User: The target is IscA, an Fe-S cluster assembly iron-binding protein from Lentzea, and the binder is a nanobody. How does the starting design sit on it?

Target: MLEMTPVAADVIRRLVEGESPSAGLRLDFADGDLRVTRADGPEEGDEVVTGRFGERVFVAPGSADYLDDKVLDARTDRDGTPVFGVSRR

Starting design: QLQLQESGPGLVKPSETLSLTCTVSGGSIKELLLPWGWIRQPPGKGLEWIGHINFNGSTDYEPSLENRVTISVDTSKNQFSLKLSSVTAADTAVYYCARFIAFGDVGHRGQGTLVTVSS

Here is the predicted structure of the unmutated complex.
Amino acid sequence: MLEMTPVAADVIRRLVEGESPSAGLRLDFADGDLRVTRADGPEEGDEVVTGRFGERVFVAPGSADYLDDKVLDARTDRDGTPVFGVSRR
Amino acid sequence: QLQLQESGPGLVKPSETLSLTCTVSGGSIKELLLPWGWIRQPPGKGLEWIGHINFNGSTDYEPSLENRVTISVDTSKNQFSLKLSSVTAADTAVYYCARFIAFGDVGHRGQGTLVTVSS
């Protein structure tokens, strides 16, 4: 099961602030490539992981096995811009 | 399939600026929230992180290089670039453009291009 750090949860909430209430972060692992994007809502077949404070992560079909042993983390660059990453648990 | 390709001169004179471009295909720099950037491997040494840039142009650089390095992005061309000023022989290395998937971990990288600093 994908886990997320408190920092990643905070960054997701800030990323979608002022957006649709269904907005969140979408993770899509296909062909050996991980894609991380902001999304207005889940796409058909996405799994939804909900954080403690309502932050939403959408896991694209076929990506759950890759993400099962991962932790979603984030930090901010010097100008406050969010940068995400995943690490093995 | 994401592919990254380095381009630029393989020979740079001391004190001049090393300039490389990475062309990205199979993915969009504008839409991806993972960082893009550069690493290098000097002869006989391990990989060194140079810096990264995200889609909106914000950057983070290795502190020892910060005064000499600029990474920029052109999302309309789906390209990002490296400029390293005032080069010396110590900057001779294979340079790779990359997309990172973890802090310090390269998820996907180009083939690499040797840049030699020599008179």

Advisor: Every structure and binding outcome here is computed, with nothing measured. Numbering is sequential along each chain, without an antibody scheme.

The nanobody lies against the target's strands. In CDR1, Leu33 makes a backbone hydrogen bond with target Val36, while Leu32, Leu34 and Pro35 cover target Arg35, Leu34, Val36 and Val83. CDR2 hydrogen-bonds to target Asp77 and Thr81. In CDR3, Arg99 forms a salt bridge with target Asp33, Ile101 pairs its backbone with target Val86, and Phe103 rests across two stretches of strand. Framework Glu66 forms another salt bridge, with target Arg78.

User: What does F55N/G104Y do?

Advisor: It is predicted to boost binding and becomes the incumbent, the design that further mutations build on and are compared with. Neither position holds a steady target contact before or after. Nearby, binder Asn54 gains a hydrogen bond to the backbone of target Pro82 and Phe103 reaches target Gly85, while Asn56 loses its bond to target Thr81. The benefit may be indirect, and neither mutation can be credited alone.

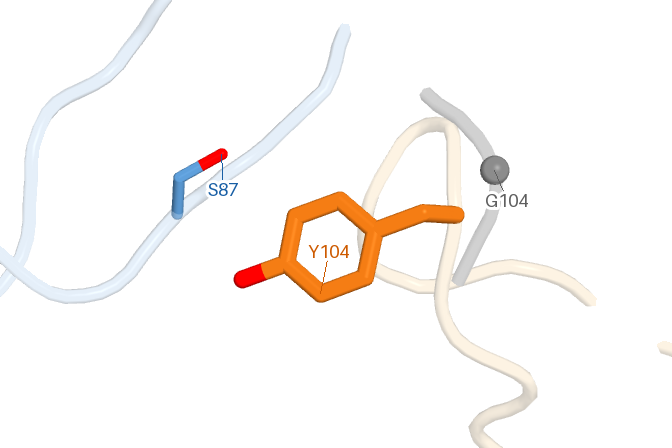
G104Y beside target Ser87, with the old side chain in gray, the new in orange and target residues in blue. Each close-up shows one of several predicted models, with close polar atoms joined by dashes; only those that persist from model to model count as bonds in the text.

User: And N54S?

Advisor: This variant is predicted to bind better and is carried forward. Asn54 bonds to the backbone of target Pro82 and leans on Val83, whereas serine only grazes target Thr81 and Val83. A smaller residue may fit more easily, but the contacts do not explain the gain.

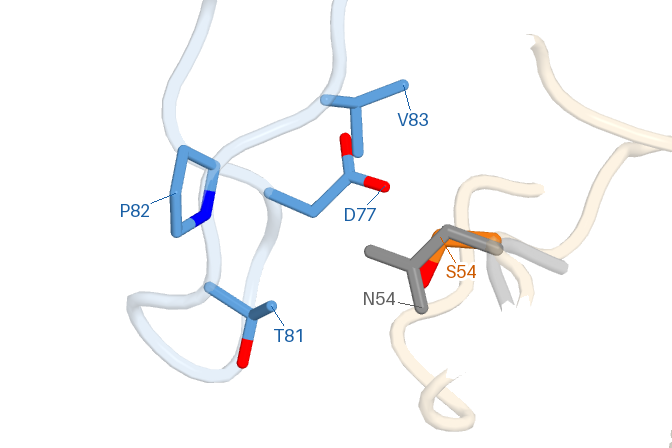
N54S with target Asp77, Thr81, Pro82 and Val83.

User: How about L32F/L34V?

Advisor: It is predicted to be very damaging, so the incumbent stays. Binder Leu32 lies along target Arg35, and binder Leu34 fits against target Leu34, Val36 and Phe84. The variant cannot be placed reliably on the target. The shorter valine may underfill that hydrophobic patch, or the phenylalanine may crowd its neighbours.

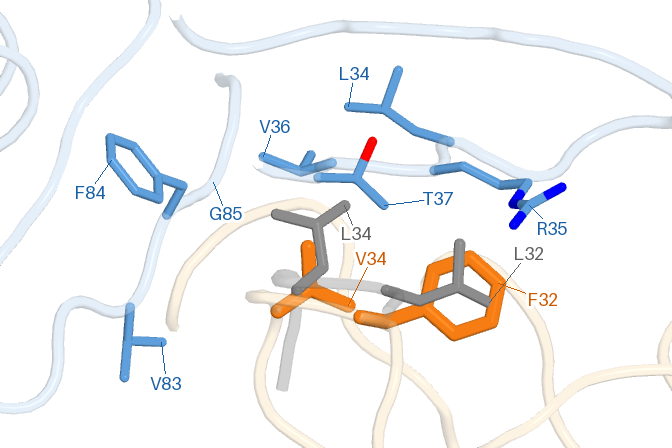
L32F/L34V with target Leu34 to Thr37 and Val83 to Gly85.

User: What happens with P35T/N56G?

Advisor: It underperforms badly in silico and is dropped. Thr35 still meets target Val83, and Gly56, like the asparagine, only skims target Thr81. Elsewhere the interface rearranges: binder Leu33 gains contacts with target Leu15 and Phe84, and His52 bonds to target Arg75, but binder Leu34 loses target Leu34 and Phe84, and Ser58 loses its bond to target Asp77. Both mutations add backbone freedom, which may unsettle the loops.

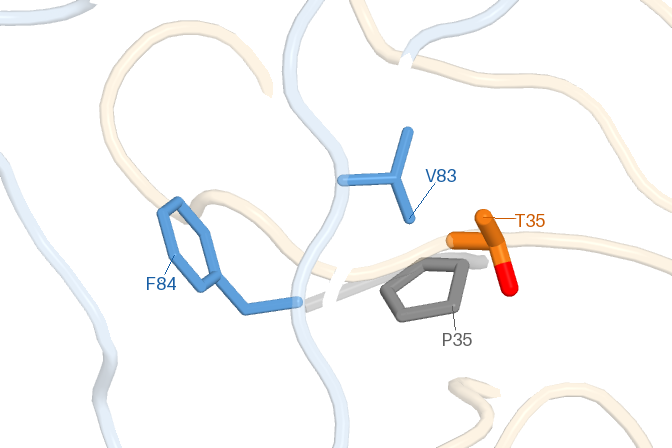
P35T next to target Val83 and Phe84.

User: What about S54D/S58D?

Advisor: The predicted effect is strongly negative, and both serines stay. Ser58 hydrogen-bonds to target Asp77, and Ser54 sits lightly by target Thr81 and Val83. No dependable binding geometry emerges for the variant. Two new carboxylates near target Asp77 would plausibly be repelled.

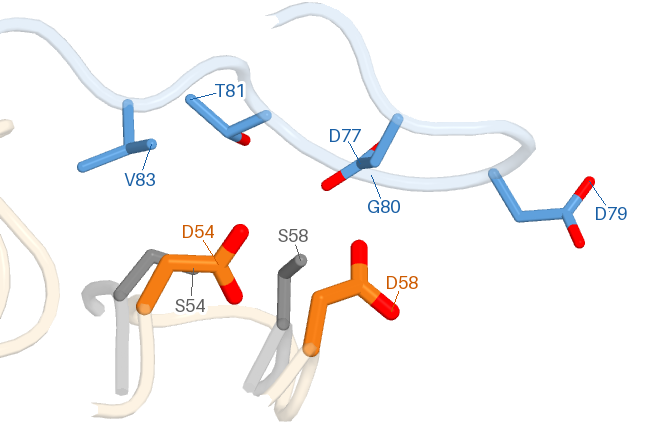
S54D/S58D with target Asp77, Asp79, Thr81 and Val83.

User: How does F103E fare?

Advisor: It is predicted to diminish binding and is not kept. The ring spreads over target Asp73, Ala74, Arg75, Phe84 and Gly85, whereas glutamate finds no lasting partner. Binder Glu66 also loses its salt bridge to target Arg78. This surface seems to suit a broad, flat side chain better than a flexible acid.

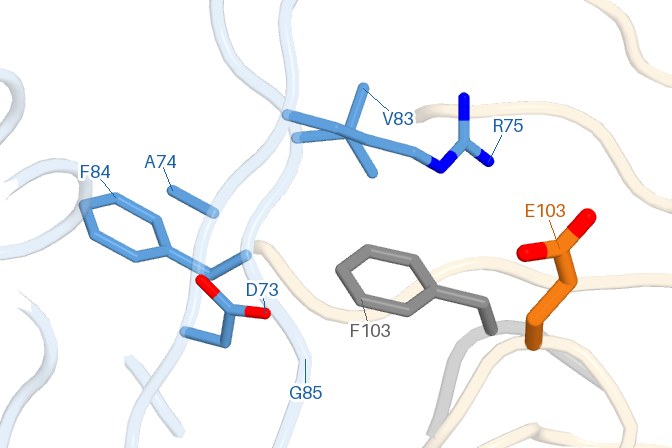
F103E with target Asp73 to Arg75 and Val83 to Gly85.

User: And E31L?

Advisor: The variant is predicted to bind worse, so Glu31 remains. Either side chain only brushes target Val36 and Thr37, so leucine adds hydrophobic surface without finding more to rest against. The contacts offer no clear cause for the decline.

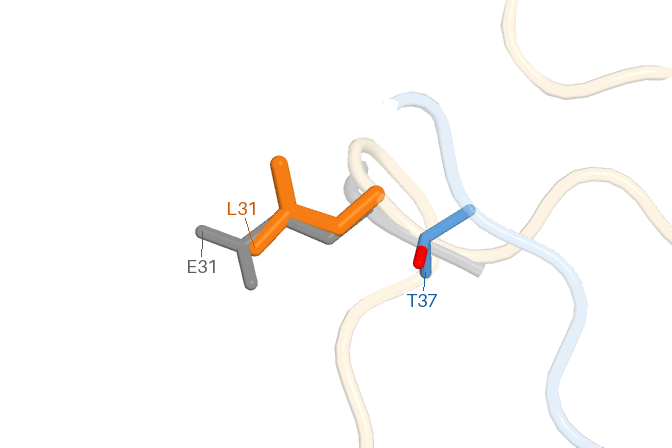
E31L near target Thr37.

User: What does L33I do?

Advisor: It is predicted to diminish binding sharply, and leucine stays. Isoleucine retains the backbone bond with target Val36 and the contacts with Val36, Thr37 and Phe84, and binder His108 even gains a bond to the backbone of target Asp31. These contacts do not account for the loss. Branching next to the backbone may strain a closely fitted position.

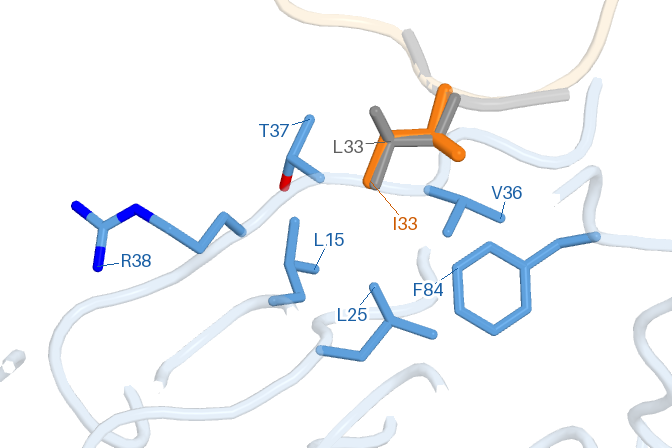
L33I among target Leu15, Leu25, Val36, Thr37, Arg38 and Phe84.

User: How about L34I/F103N?

Advisor: This pair is predicted to be highly damaging and is set aside. It alters the leucine that meets target Leu34, Val36 and Phe84 and removes the ring covering target Asp73 to Arg75, Phe84 and Gly85. The resulting placement is too uncertain to read. Disturbed nonpolar packing is a likely cause, though each mutation's share is unknown.

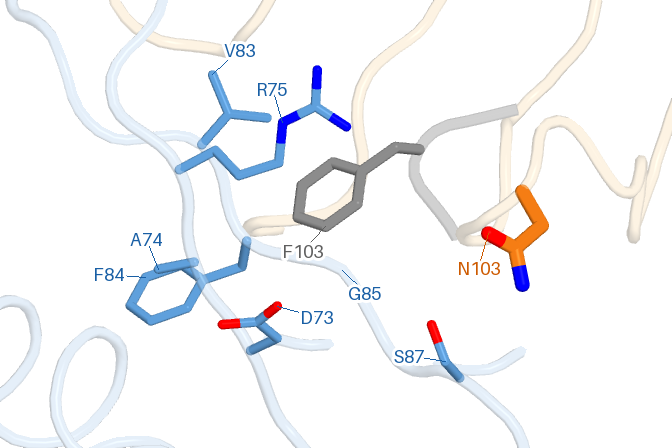
F103N, with the variant laid onto the incumbent's pose, near target Asp73 to Arg75, Val83 to Gly85 and Ser87.

User: What about P35A?

Advisor: It is predicted to bind far worse, leaving the incumbent in place. Pro35 sits against target Val83, and with alanine the nanobody has no well-defined position. Proline supplies both a nonpolar ring and a constrained backbone, so it may also help position the neighbouring binder leucines.

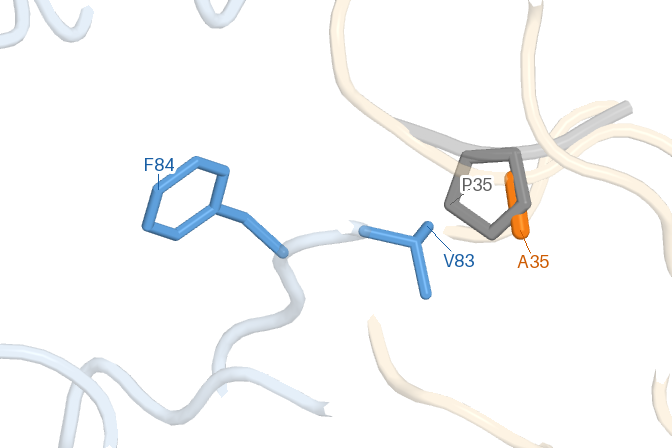
P35A beside target Val83 and Phe84.

User: And S54N/D60N?

Advisor: It underperforms in silico and is not adopted. Asn60 touches target Asp77 without the like-charge pairing that Asp60 has, and Asn54 regains closer contact with target Val83. Both look reasonable, but S54N reverses an earlier favourable mutation and may explain the decline. The effect of D60N alone is unknown.

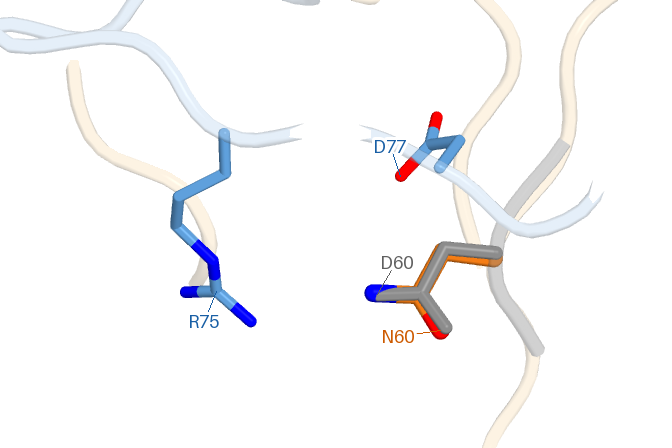
D60N with target Arg75 and Asp77.

User: What happens with A102G?

Advisor: It is predicted to be advantageous and joins the incumbent. Alanine makes only glancing contact with target Gly85, Val86 and Ser87, whereas glycine forms a backbone hydrogen bond with Val86. Binder Ile101 also settles against that valine, Ser54 meets target Val83, and Ser58 bonds to the backbone of target Thr81. Removing the methyl group probably lets CDR3 lie closer to the strand.

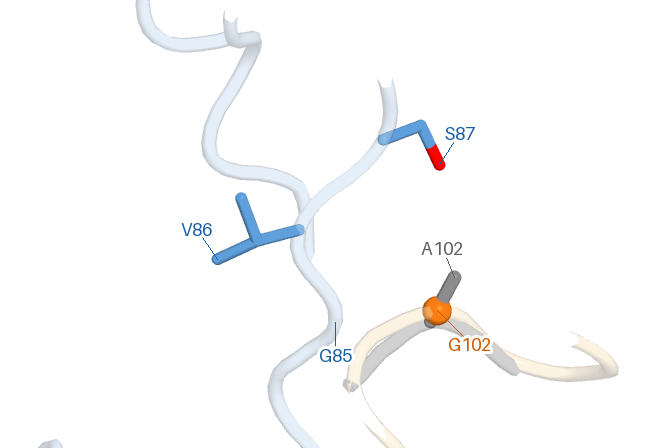
A102G along target Gly85, Val86 and Ser87.

User: How does H108P fare?

Advisor: It outperforms the incumbent in silico and replaces it. Histidine and proline both rest against target Asp33, and the new contact is between binder Ile101 and target Leu34. Proline may stiffen the base of CDR3 in a shape that suits the target.

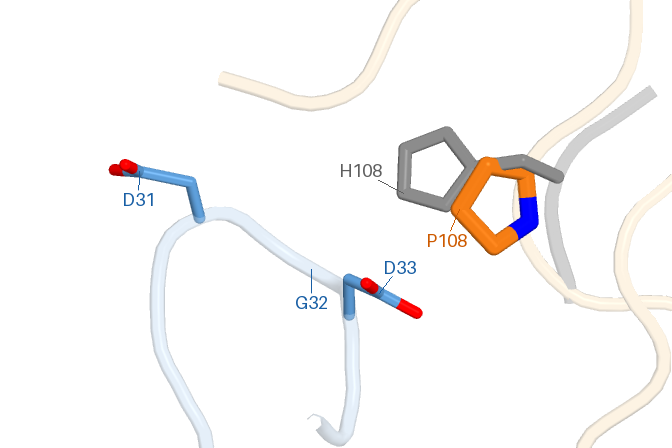
H108P by target Asp31, Gly32 and Asp33.

User: What about L32E?

Advisor: It is predicted to be tolerated, with no clear gain, so Leu32 stays. Glutamate lies along target Arg35 as leucine does, without forming a salt bridge. Binder Asp60 gains one with target Arg75, while Ser54 and Ile101 lose their contacts with target Val83 and Leu34, respectively. This tolerance hints that L34V is the costlier half of L32F/L34V, though phenylalanine could behave quite differently from glutamate.

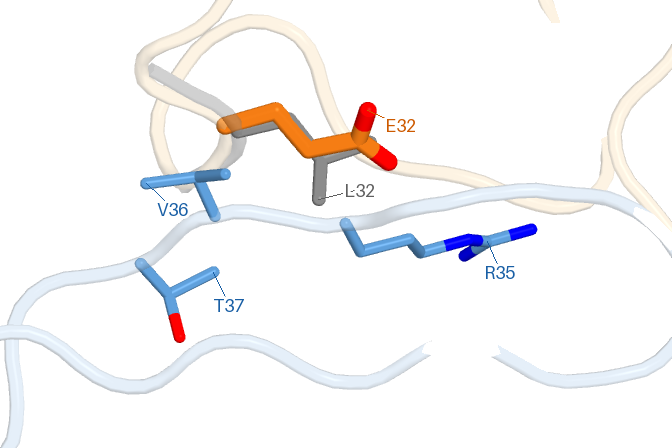
L32E with target Arg35, Val36 and Thr37.

User: And S58D on its own?

Advisor: The predicted effect is large and negative, so serine is retained. Ser58 hydrogen-bonds to target Asp77 and the backbone of Thr81. Aspartate still bonds to target Thr81, but loses the Asp77 bond and puts its charge close to both Asp77 and Asp79. Trading a hydrogen-bond donor for a repelled charge is the likely cause, which also fits S54D/S58D.

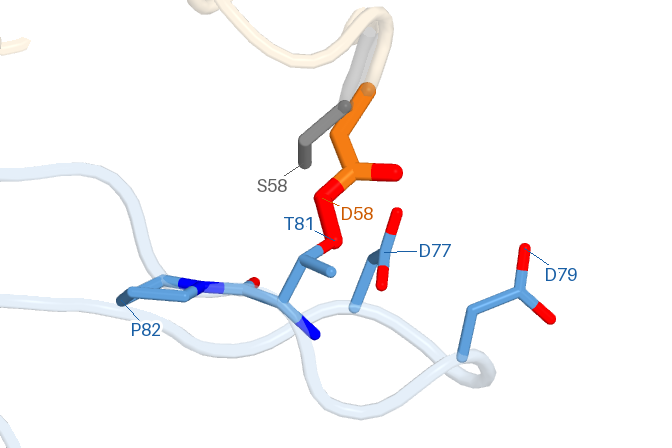
S58D with target Asp77, Asp79, Thr81 and Pro82.

User: What does P35R do?

Advisor: It is predicted to bind much worse and is discarded. A long, charged side chain replaces the compact ring against target Val83, and no trustworthy arrangement results. Since small alanine also fares badly, as does the variant containing threonine, losing proline itself probably matters more than the added bulk.

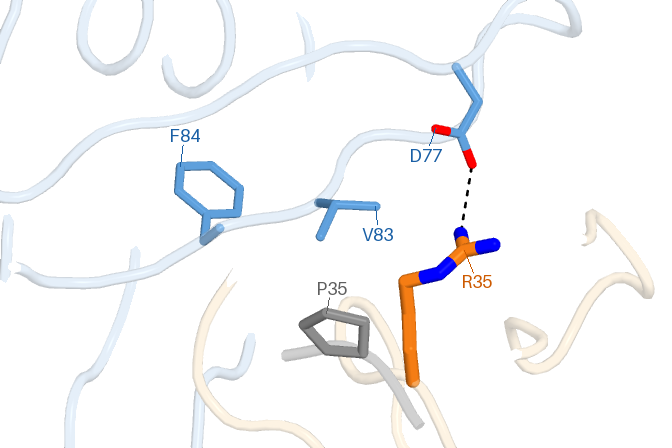
P35R near target Asp77, Val83 and Phe84.

User: How about G26D?

Advisor: The predicted effect is neutral, and the incumbent stands. Both residues hydrogen-bond to target Arg35 through their own backbone, which may be why adding this side chain changes little.

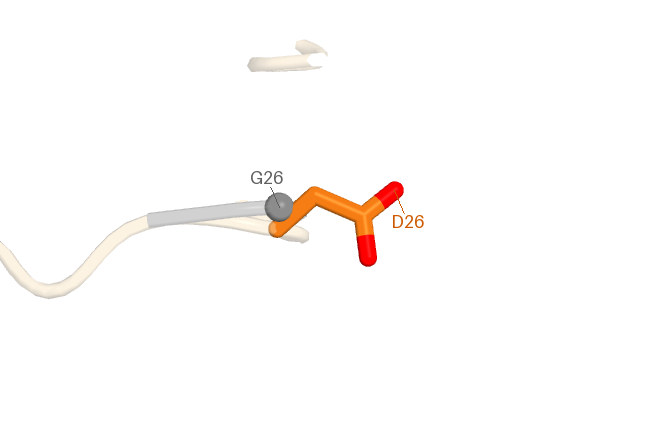
G26D, with no target residue close enough to be drawn.

User: Which design ranks highest overall?

Advisor: The one carrying N54S/F55N/A102G/G104Y/H108P. It is predicted to bind far better than the start, and its interface is modelled with confidence.

Final design: QLQLQESGPGLVKPSETLSLTCTVSGGSIKELLLPWGWIRQPPGKGLEWIGHISNNGSTDYEPSLENRVTISVDTSKNQFSLKLSSVTAADTAVYYCARFIGFYDVGPRGQGTLVTVSS

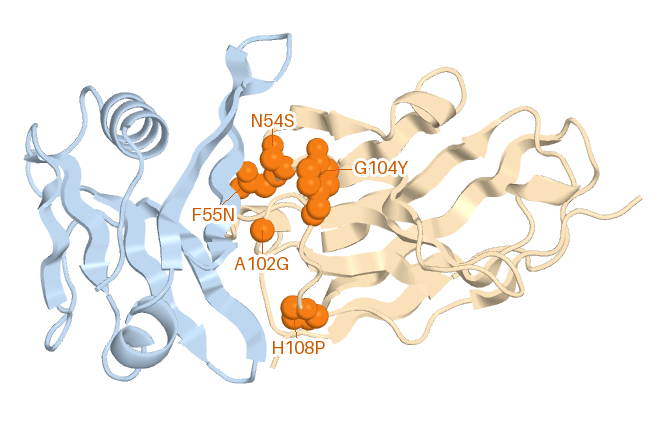
The final complex, with the target in pale blue, the binder in pale orange and side chains that differ from the start as orange spheres.

User: What does this target want from a binder?

Advisor: The predictions favor a closely fitted nonpolar CDR1, with Leu33, Leu34 and Pro35 over target Leu34, Val36, Val83 and Phe84. The case for Leu33 and Pro35 comes from single mutations, while that for binder Leu34 rests on paired ones. Binder positions 26 and 32 each tolerate an acidic residue.

In CDR3, they favor aromatic Phe103 over target Asp73 to Arg75 and Phe84, glycine at 102 for backbone pairing with target Val86, and proline at 108. Binder Arg99 and Glu66 supply salt bridges to target Asp33 and Arg78, though no variant tests them. In CDR2, they favor small, neutral serines at 54 and 58, with Ser58 bonding to target Asp77 and Thr81.

They argue against a negative charge at binder position 58, beside target Asp77 and Asp79, and against giving up the Phe103 ring, replacing Pro35, putting leucine at 31, or even exchanging Leu33 for isoleucine.